Q: The target is ribosomal RNA small subunit methyltransferase D, from Gammaproteobacteria.

Target sequence: MAKASGNRLRIIGGQWRSRMLPFPDVEGLRPTTDRVRETVFNWLQPYLPGARVLDVFAGSGALGFEALSREAEQVTFFEKHPTAAKQLQDNAKTLQANNARIQQGDALSLLAMETAPFHIIFLDPPFKKDLLPNCIELIEQHSLTQTGSWVYIESEQELTQLAIPHHWRLHREKKAGQVKLRLFEVMDR

Starting minibinder sequence: QYSPSDFTPESQRAIVARFKVLRKRRRRRNGNGSDDDDDVDLDALSDEAVLRLFLRERGLLRPQ

The two are predicted to dock like this:
């Protein structure tokens, strides 16, 4: 049974600019606003072409599909919920995106299975679940970044204590309503 | 708007390497005989020159 058009995301730039993609009405799915996405991708513009990208908490795919639209070489999407993961697969087919790798599963489990670095990692977990420390630990333990990689972290504004590896340099930070946006550059150890 | 000096040497090399890969793939998809205007040999240019070309193509280059 088809839903009304209220559950759609809009691609802001790149080859699929203005395309609308459905996403399911799933409990806890929080779509990133257009304004937040515009900010993040203005920060990342020169680093996206040819990049290998990881969207750890893909949800609607707003971040990962935007990266693909802007010439990312490949985006890997982690999504735990089967309905959301299926919609990500269907959206990749609609866009004919052969460079989308959708993996259904728990983000921490899937991170532990990765073995090669990414140029860009998006960490936009569900709020107040305390998932970020373990994600950061696994990213470092499995060497999922390299010098010059970027890590984007979106969190609730109330999150005041998050241990950031010393070689991750804060490059950009912005408050957008109740959300804190942070972009880190990974430096030499 | 950017200039090449806005990037660390490591970031320059990463952007340049990826741009060269993207340019090579575009040539394969478009065929060899029709790209005279895009036939600049990026391997003959310095990293800074390649980065400047990348930024110009994307409208990100700061005017000099």
């Amino acid at each position: 049974m088809a839903k009304a058009s209220g559950n759609r995301l809009r691609i802001i730039g790149g080859q699929w600019r203005s395309r609308m993609l459905p996403f399911p009405d799933v409990e806890g799915l929080r779509p990133t606003t257009d304004r937040v996405r515009e900010t993040v991708f203005n920060w990342l513009q020169p680093y996206l072409p040819g990049a290998r990208v990881l969207d750890v908490f893909a949800g609607s795919g707003a971040l990962g599909f935007e990266a693909l639209s802007r010439e990312a070489e490949q985006v890997t999407f982690f999504e735990k919920h089967p309905t959301a993961a299926k919609q990500l697969q269907d959206n990749a087919k609609t866009l004919q995106a052969n460079n989308a790798r959708i993996q259904q599963g728990d983000a921490l489990s899937l991170l532990a299975m990765e073995t090669a670095p990414f140029h860009i990692i998006f960490l936009d977990p569900p709020f107040k679940k305390d998932l970020l420390p373990n994600c950061i630990e696994l990213i470092e333990q499995h060497s999922l970044t390299q010098t010059g990689s970027w890590v984007y972290i979106e969190s609730e504004q109330e999150l005041t204590q998050l241990a950031i590896p010393h070689h991750w340099r804060l490059h950009r930070e912005k408050k957008a309503g109740q959300v804190k946006l942070r972009l880190f550059e990974v430096m030499d150890r | 708007q950017y200039s090449p000096s806005d990037f660390t040497p490591e970031s320059q090399r990463a952007i340049v390497a990826r741009f060269k890969v993207l340019r090579k793939r575009r040539r394969r998809r478009n065929g060899n005989g029709s790209d005279d205007d895009d036939d600049v040999d990026l391997d003959a240019l310095s990293d800074e020159a390649v980065l400047r070309l990348f930024l110009r193509e994307r409208g990100l280059l700061r005017p000099q």

A: Every structure and outcome here is a computed prediction, with nothing measured in a laboratory.

Q: Is binding better after mutating the binder from L to I at position 22 and R to Y at position 58?

A: Far better, by prediction, and this becomes the best design so far. On the first helix, I22 keeps leucine's contact with target P49 but loses G50. On the second, R58 lay against target P49 and formed a salt bridge with E71, whereas Y58 rests on both and hydrogen bonds to E71. A ring with a polar tip plausibly suits a proline beside a glutamate, though neither mutation can be credited alone.

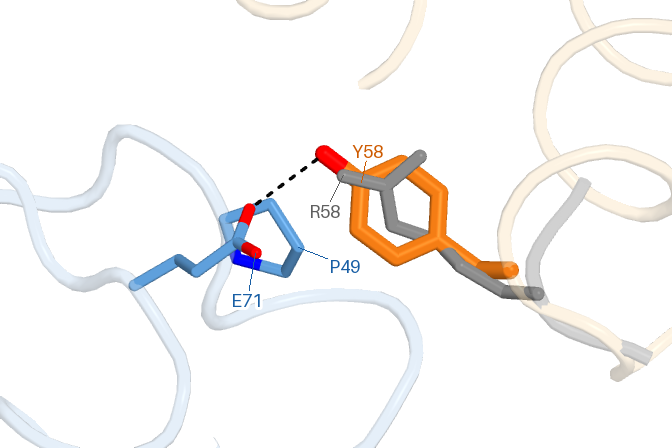
R to Y at position 58, with the old side chain gray, the new one orange, and target P49 and E71 blue. Dashes in these pictures mark polar contacts in a single prediction; the text follows the consensus of the predictions, so the two can differ.

Q: Would you keep or drop a variant with S to K at position 11 and R to Y at position 18?

A: Drop it; predicted binding suffers badly. S11 only grazed target Y47, W150 and E185, but R18 hydrogen bonded to the target backbone at Y47 and P49 and leaned on G50 and H119. The variant cannot be placed reliably, so its contacts are unknown. Tyrosine lacks arginine's array of hydrogen bond donors, which may contribute.

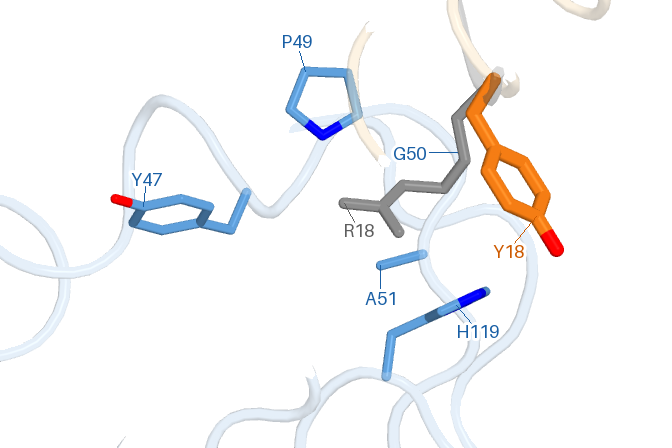
R to Y at position 18, overlaid on the earlier pose, with target Y47, P49, G50, A51 and H119.

Q: How does affinity change with I to Y at position 15, R to K at position 25 and F to V at position 54?

A: It is predicted to fall sharply. I15 sat against target Y47, R25 paired with target E73, and F54 covered target P46 and P49. No dependable binding arrangement emerges afterward. Valine may be too small to cover the prolines, but a bulkier residue at 15 or an altered salt bridge could also be responsible.

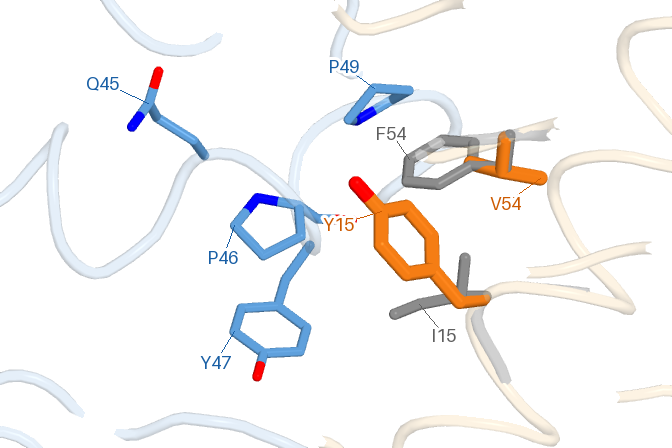
I to Y at position 15 and F to V at position 54, overlaid on the earlier pose, with target Q45, P46, Y47 and P49.

Q: Is D to E at position 37 a downgrade or an upgrade from the best design so far?

A: Essentially a lateral move in the prediction, so it is not carried forward. This binder loop residue keeps its negative charge and has no lasting contact with the target in either form.

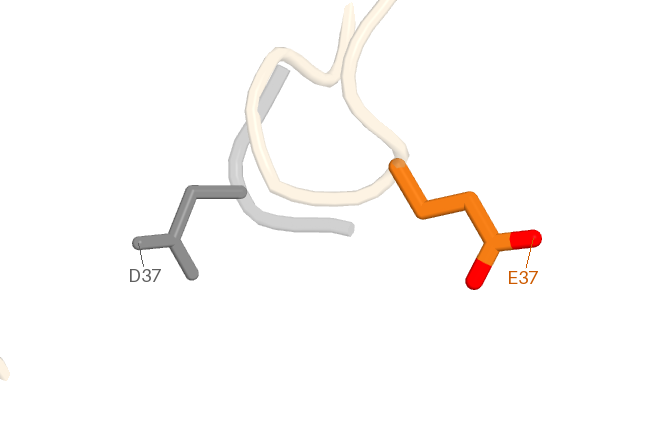
D to E at position 37, with the old binder overlaid on the new pose and no target residue near enough to draw.

Q: What happens when the binder carries I to F at position 15, Y to H at position 58 and L to V at position 60?

A: Modelled binding deteriorates greatly. Beforehand, I15 met target Y47, Y58 engaged target P49 and E71, and L60, in a loop, lay on target Q45 and P46. The new contacts are too uncertain to describe. Smaller side chains at 58 and 60 might leave gaps, although the mutations' effects cannot be separated here.

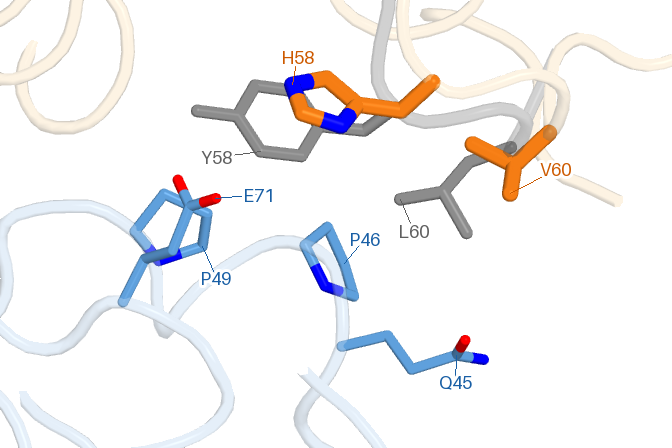
Y to H at position 58 and L to V at position 60, overlaid on the earlier pose, with target Q45, P46, P49 and E71.

Q: Do S to A at position 11, Y to W at position 58 and L to E at position 60 make a better binder?

A: No, a much worse one is predicted, with no trustworthy placement on the target. S11 made only glancing contact. Tryptophan lacks the hydroxyl that Y58 offered target E71, and glutamate puts a charge where L60 covered target Q45 and P46. Either could plausibly hurt.

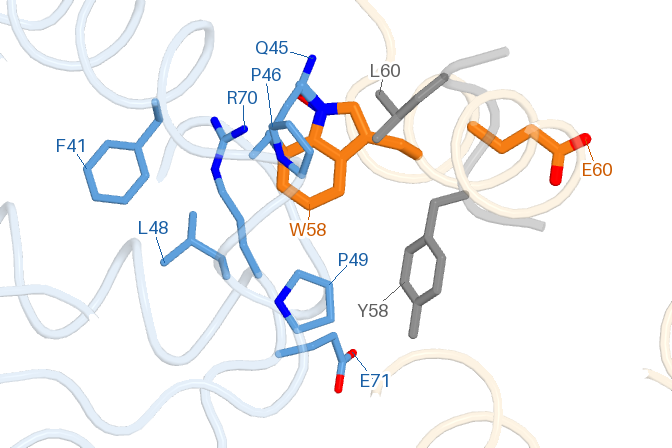
Y to W at position 58 and L to E at position 60, with target residues including Q45, P46, P49 and E71.

Q: Is binding better after N to G at position 32, or not?

A: Not better; it is predicted to be about unchanged, and N32 stays. Glycine can make a loop more flexible, but neither residue in this binder loop steadily touches the target.

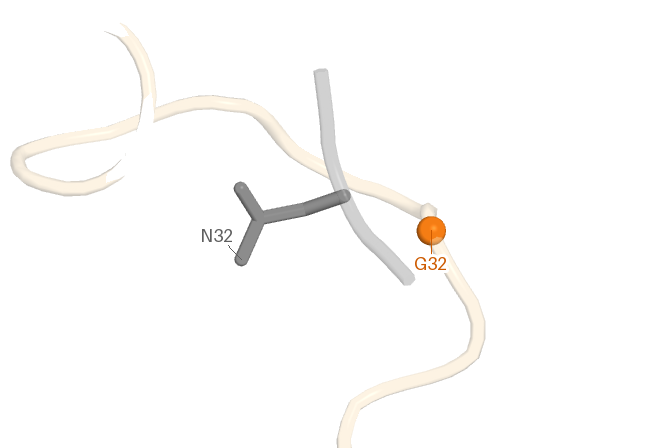
N to G at position 32, with no target residue close enough to show.

Q: Would you keep or drop E to A at position 10?

A: Keep it; computed binding improves, making this the best design so far. On the first helix, E10 had no stable partner, while A10 nestles against target T147. In the starting design the glutamate sat near target D188, so removing it may ease repulsion between like charges. The gain comes even though binder Y2 loses a hydrogen bond to the backbone of target N42.

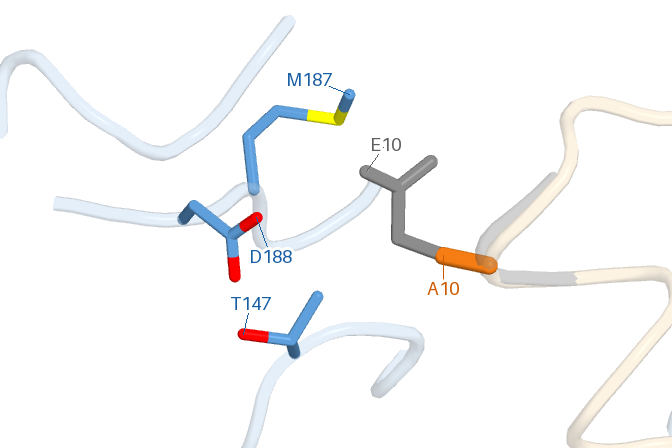
E to A at position 10, with target T147, M187 and D188.

Q: With A10 in place, how does D to E at position 37 change affinity?

A: The expected affinity stays about the same, so D37 remains. The slightly longer side chain again finds no consistent partner on the target, just like the aspartate.

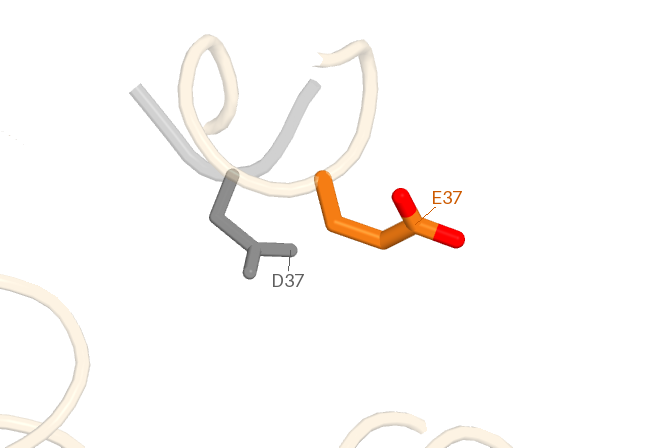
D to E at position 37, with no target residue within drawing range.

Q: Should L to V at position 60, on its own, count as a downgrade or an upgrade?

A: A large predicted downgrade. From the binder's last loop, L60 spans target Q45 and P46, but V60 reaches only Q45. Both are hydrophobic, so leucine's extra reach toward the proline seems to matter. This mutation might also have contributed to the earlier decline in the variant that included it.

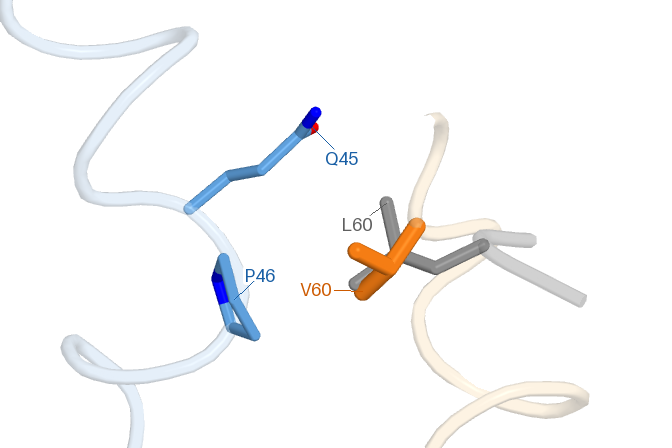
L to V at position 60, with target Q45 and P46.

Q: What happens to binding with F to L at position 7, S to T at position 11 and Y to W at position 58?

A: It is predicted to deteriorate severely, and the bound arrangement becomes uncertain. F7, in the opening loop, rested on target P46 and Y47, S11 hydrogen bonded to target E185, and Y58 held target P49 and E71. Each replacement is chemically similar to the original, which suggests that exact shape matters at one or more of these sites.

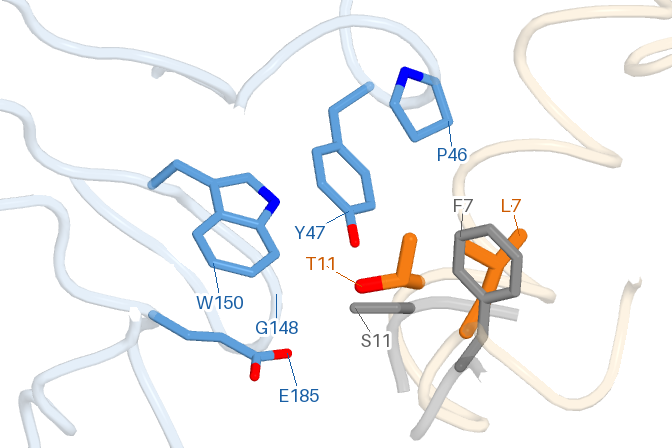
S to T at position 11 and F to L at position 7, with target P46, Y47, G148, W150 and E185.

Q: Does N to L at position 30 make this a better binder?

A: No, it is hardly different in the prediction and is not adopted. This position on the first helix does not consistently meet the target before or after, so leucine apparently has no target surface to cover.

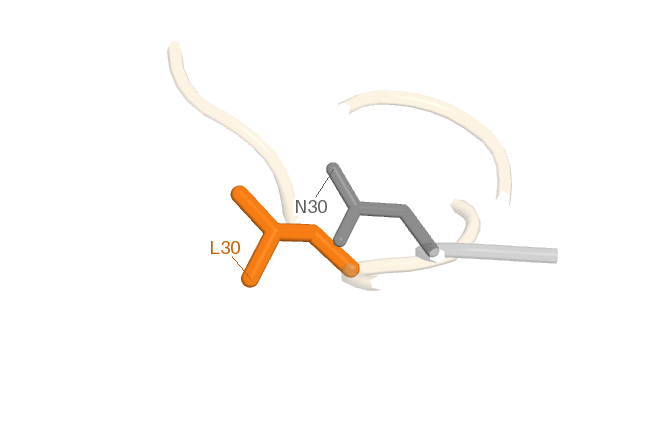
N to L at position 30, with no target residue near enough to appear.

Q: Is binding better after A to S at position 14, R to M at position 23 and D to Q at position 39?

A: Better, yes, as modelled, and all three join the best design so far. None of the old residues steadily touched the target. Now S14, on the first helix, brushes target H119, and binder R18 gains contact with target A51. M23 on that helix and Q39 in a loop still have no regular partner. These small changes do not clearly explain the gain.

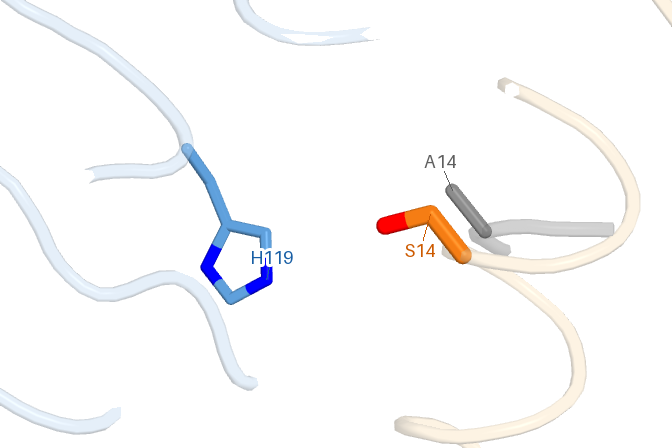
A to S at position 14, with target H119.

Q: Would you keep or drop R to I at position 18 together with F to Y at position 54?

A: Drop it; predicted binding suffers. I18 still meets target G50 and H119 but gives up A51 and the hydrogen bonds to the Y47 and P49 backbone. Y54 keeps both target prolines and adds a hydrogen bond to the P46 backbone. Elsewhere, binder S11, R13 and S14 gain contacts with target E185, D188 and G148, respectively, while binder A10, I15 and I22 lose theirs with T147, P46 and P49. Losing arginine's bonds is a plausible cause, but it is not isolated.

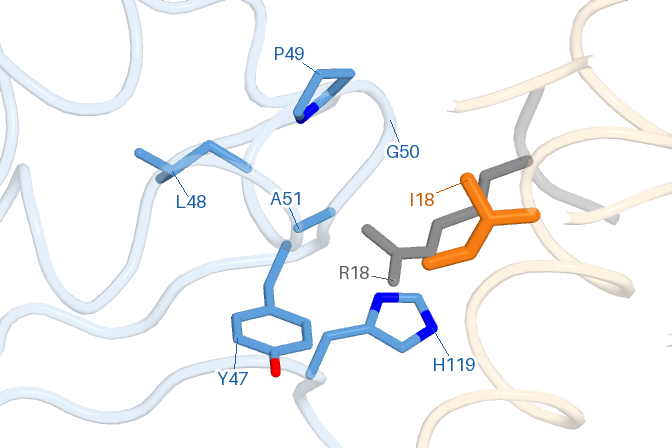
R to I at position 18, with target Y47, P49, G50, A51 and H119 among the residues shown.

Q: How does R to W at position 18 alone change affinity?

A: It lowers the predicted affinity greatly and leaves no reliable picture of the complex. Slender, flexible R18 runs along target G50, A51 and H119 while donating hydrogen bonds to the backbone at Y47 and P49. A broad, rigid indole probably cannot do both jobs.

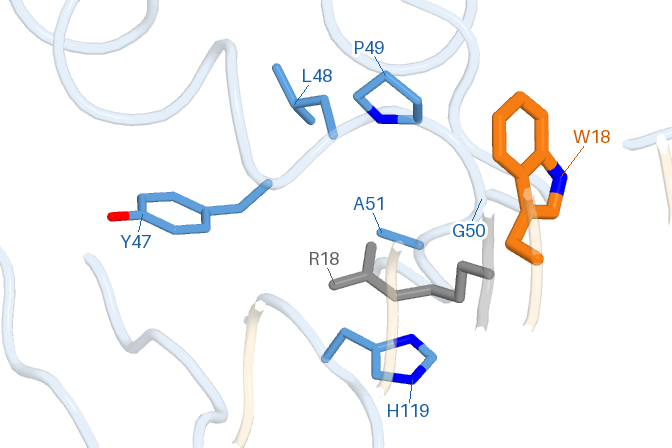
R to W at position 18, with target Y47, L48, P49, G50, A51 and H119.

Q: Is I to R at position 15 a step down or up from the best design so far?

A: A big step down, by prediction. On the first helix, I15 lies against target P46 and Y47. R15 instead rests on P49 and hydrogen bonds to the backbone of P46 and P49, while binder R18 loses its own bond to P49. The new bonds apparently cannot repay the lost nonpolar contact, and the two arginines may compete.

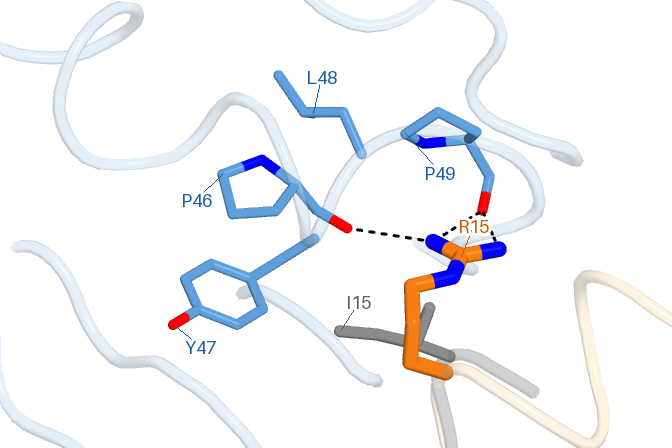
I to R at position 15, with target P46, Y47, L48 and P49.

Q: What happens with A to L at position 10, R to Q at position 18 and F to W at position 54?

A: Computed binding deteriorates steeply, and the variant has no convincing placement. Previously A10 touched target T147, R18 bonded to the target backbone, and F54 covered target P46 and P49. Glutamine may be too short to replace arginine, or the larger residues at 10 and 54 may crowd the interface.

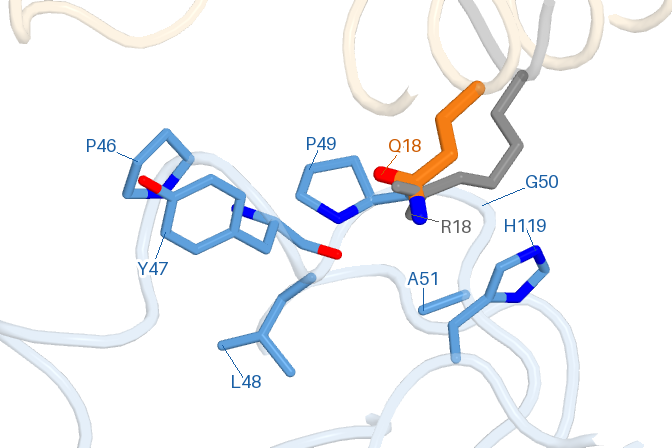
R to Q at position 18, with target residues including Y47, P49, G50, A51 and H119.

Q: Which design is best overall?

A: The one combining E to A at position 10, A to S at position 14, L to I at position 22, R to M at position 23, D to Q at position 39 and R to Y at position 58. It is predicted to bind far better than the start, with a confidently modelled interface.

Final sequence: QYSPSDFTPASQRSIVARFKVIMKRRRRRNGNGSDDDDQVDLDALSDEAVLRLFLREYGLLRPQ

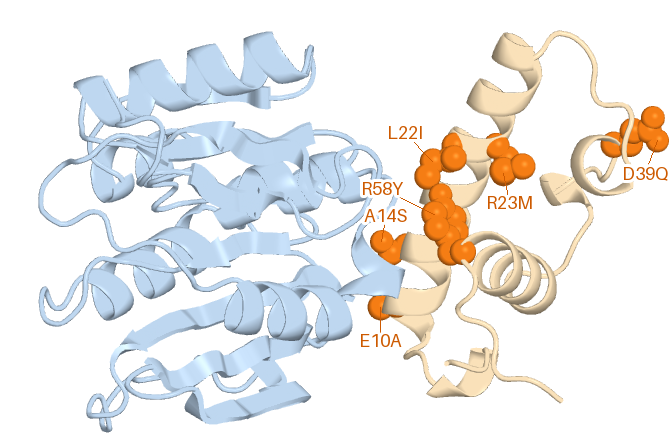
The whole final complex, with the target pale blue, the binder pale orange and side chains that differ from the start as orange spheres.

Q: What does this target want from a binder?

A: The predictions favor well-fitted nonpolar and aromatic side chains over target Q45, P46, Y47 and P49, supplied here by binder Y2, F7, I15, I22, F54, Y58 and L60. Single mutations speak most clearly for isoleucine at 15, leucine's reach at 60, and arginine at 18, where it can bond to the target backbone.

Around that patch, the favored design gives the target's glutamates polar partners: hydrogen bonds from binder T8 and S11 to E185 and from Y58 to E71, and salt bridges from binder R25 to E73 and R26 to E71. Beside target T147, a small, neutral alanine at 10 is preferred to glutamate.

The predictions argue against arginine at 15, tryptophan at 18 and valine at 60. Replacing F7, S11, R25, F54 or Y58 also looks risky, though that evidence comes only from combined mutations. The changes at binder positions 30, 32 and 37, away from the target, make little predicted difference.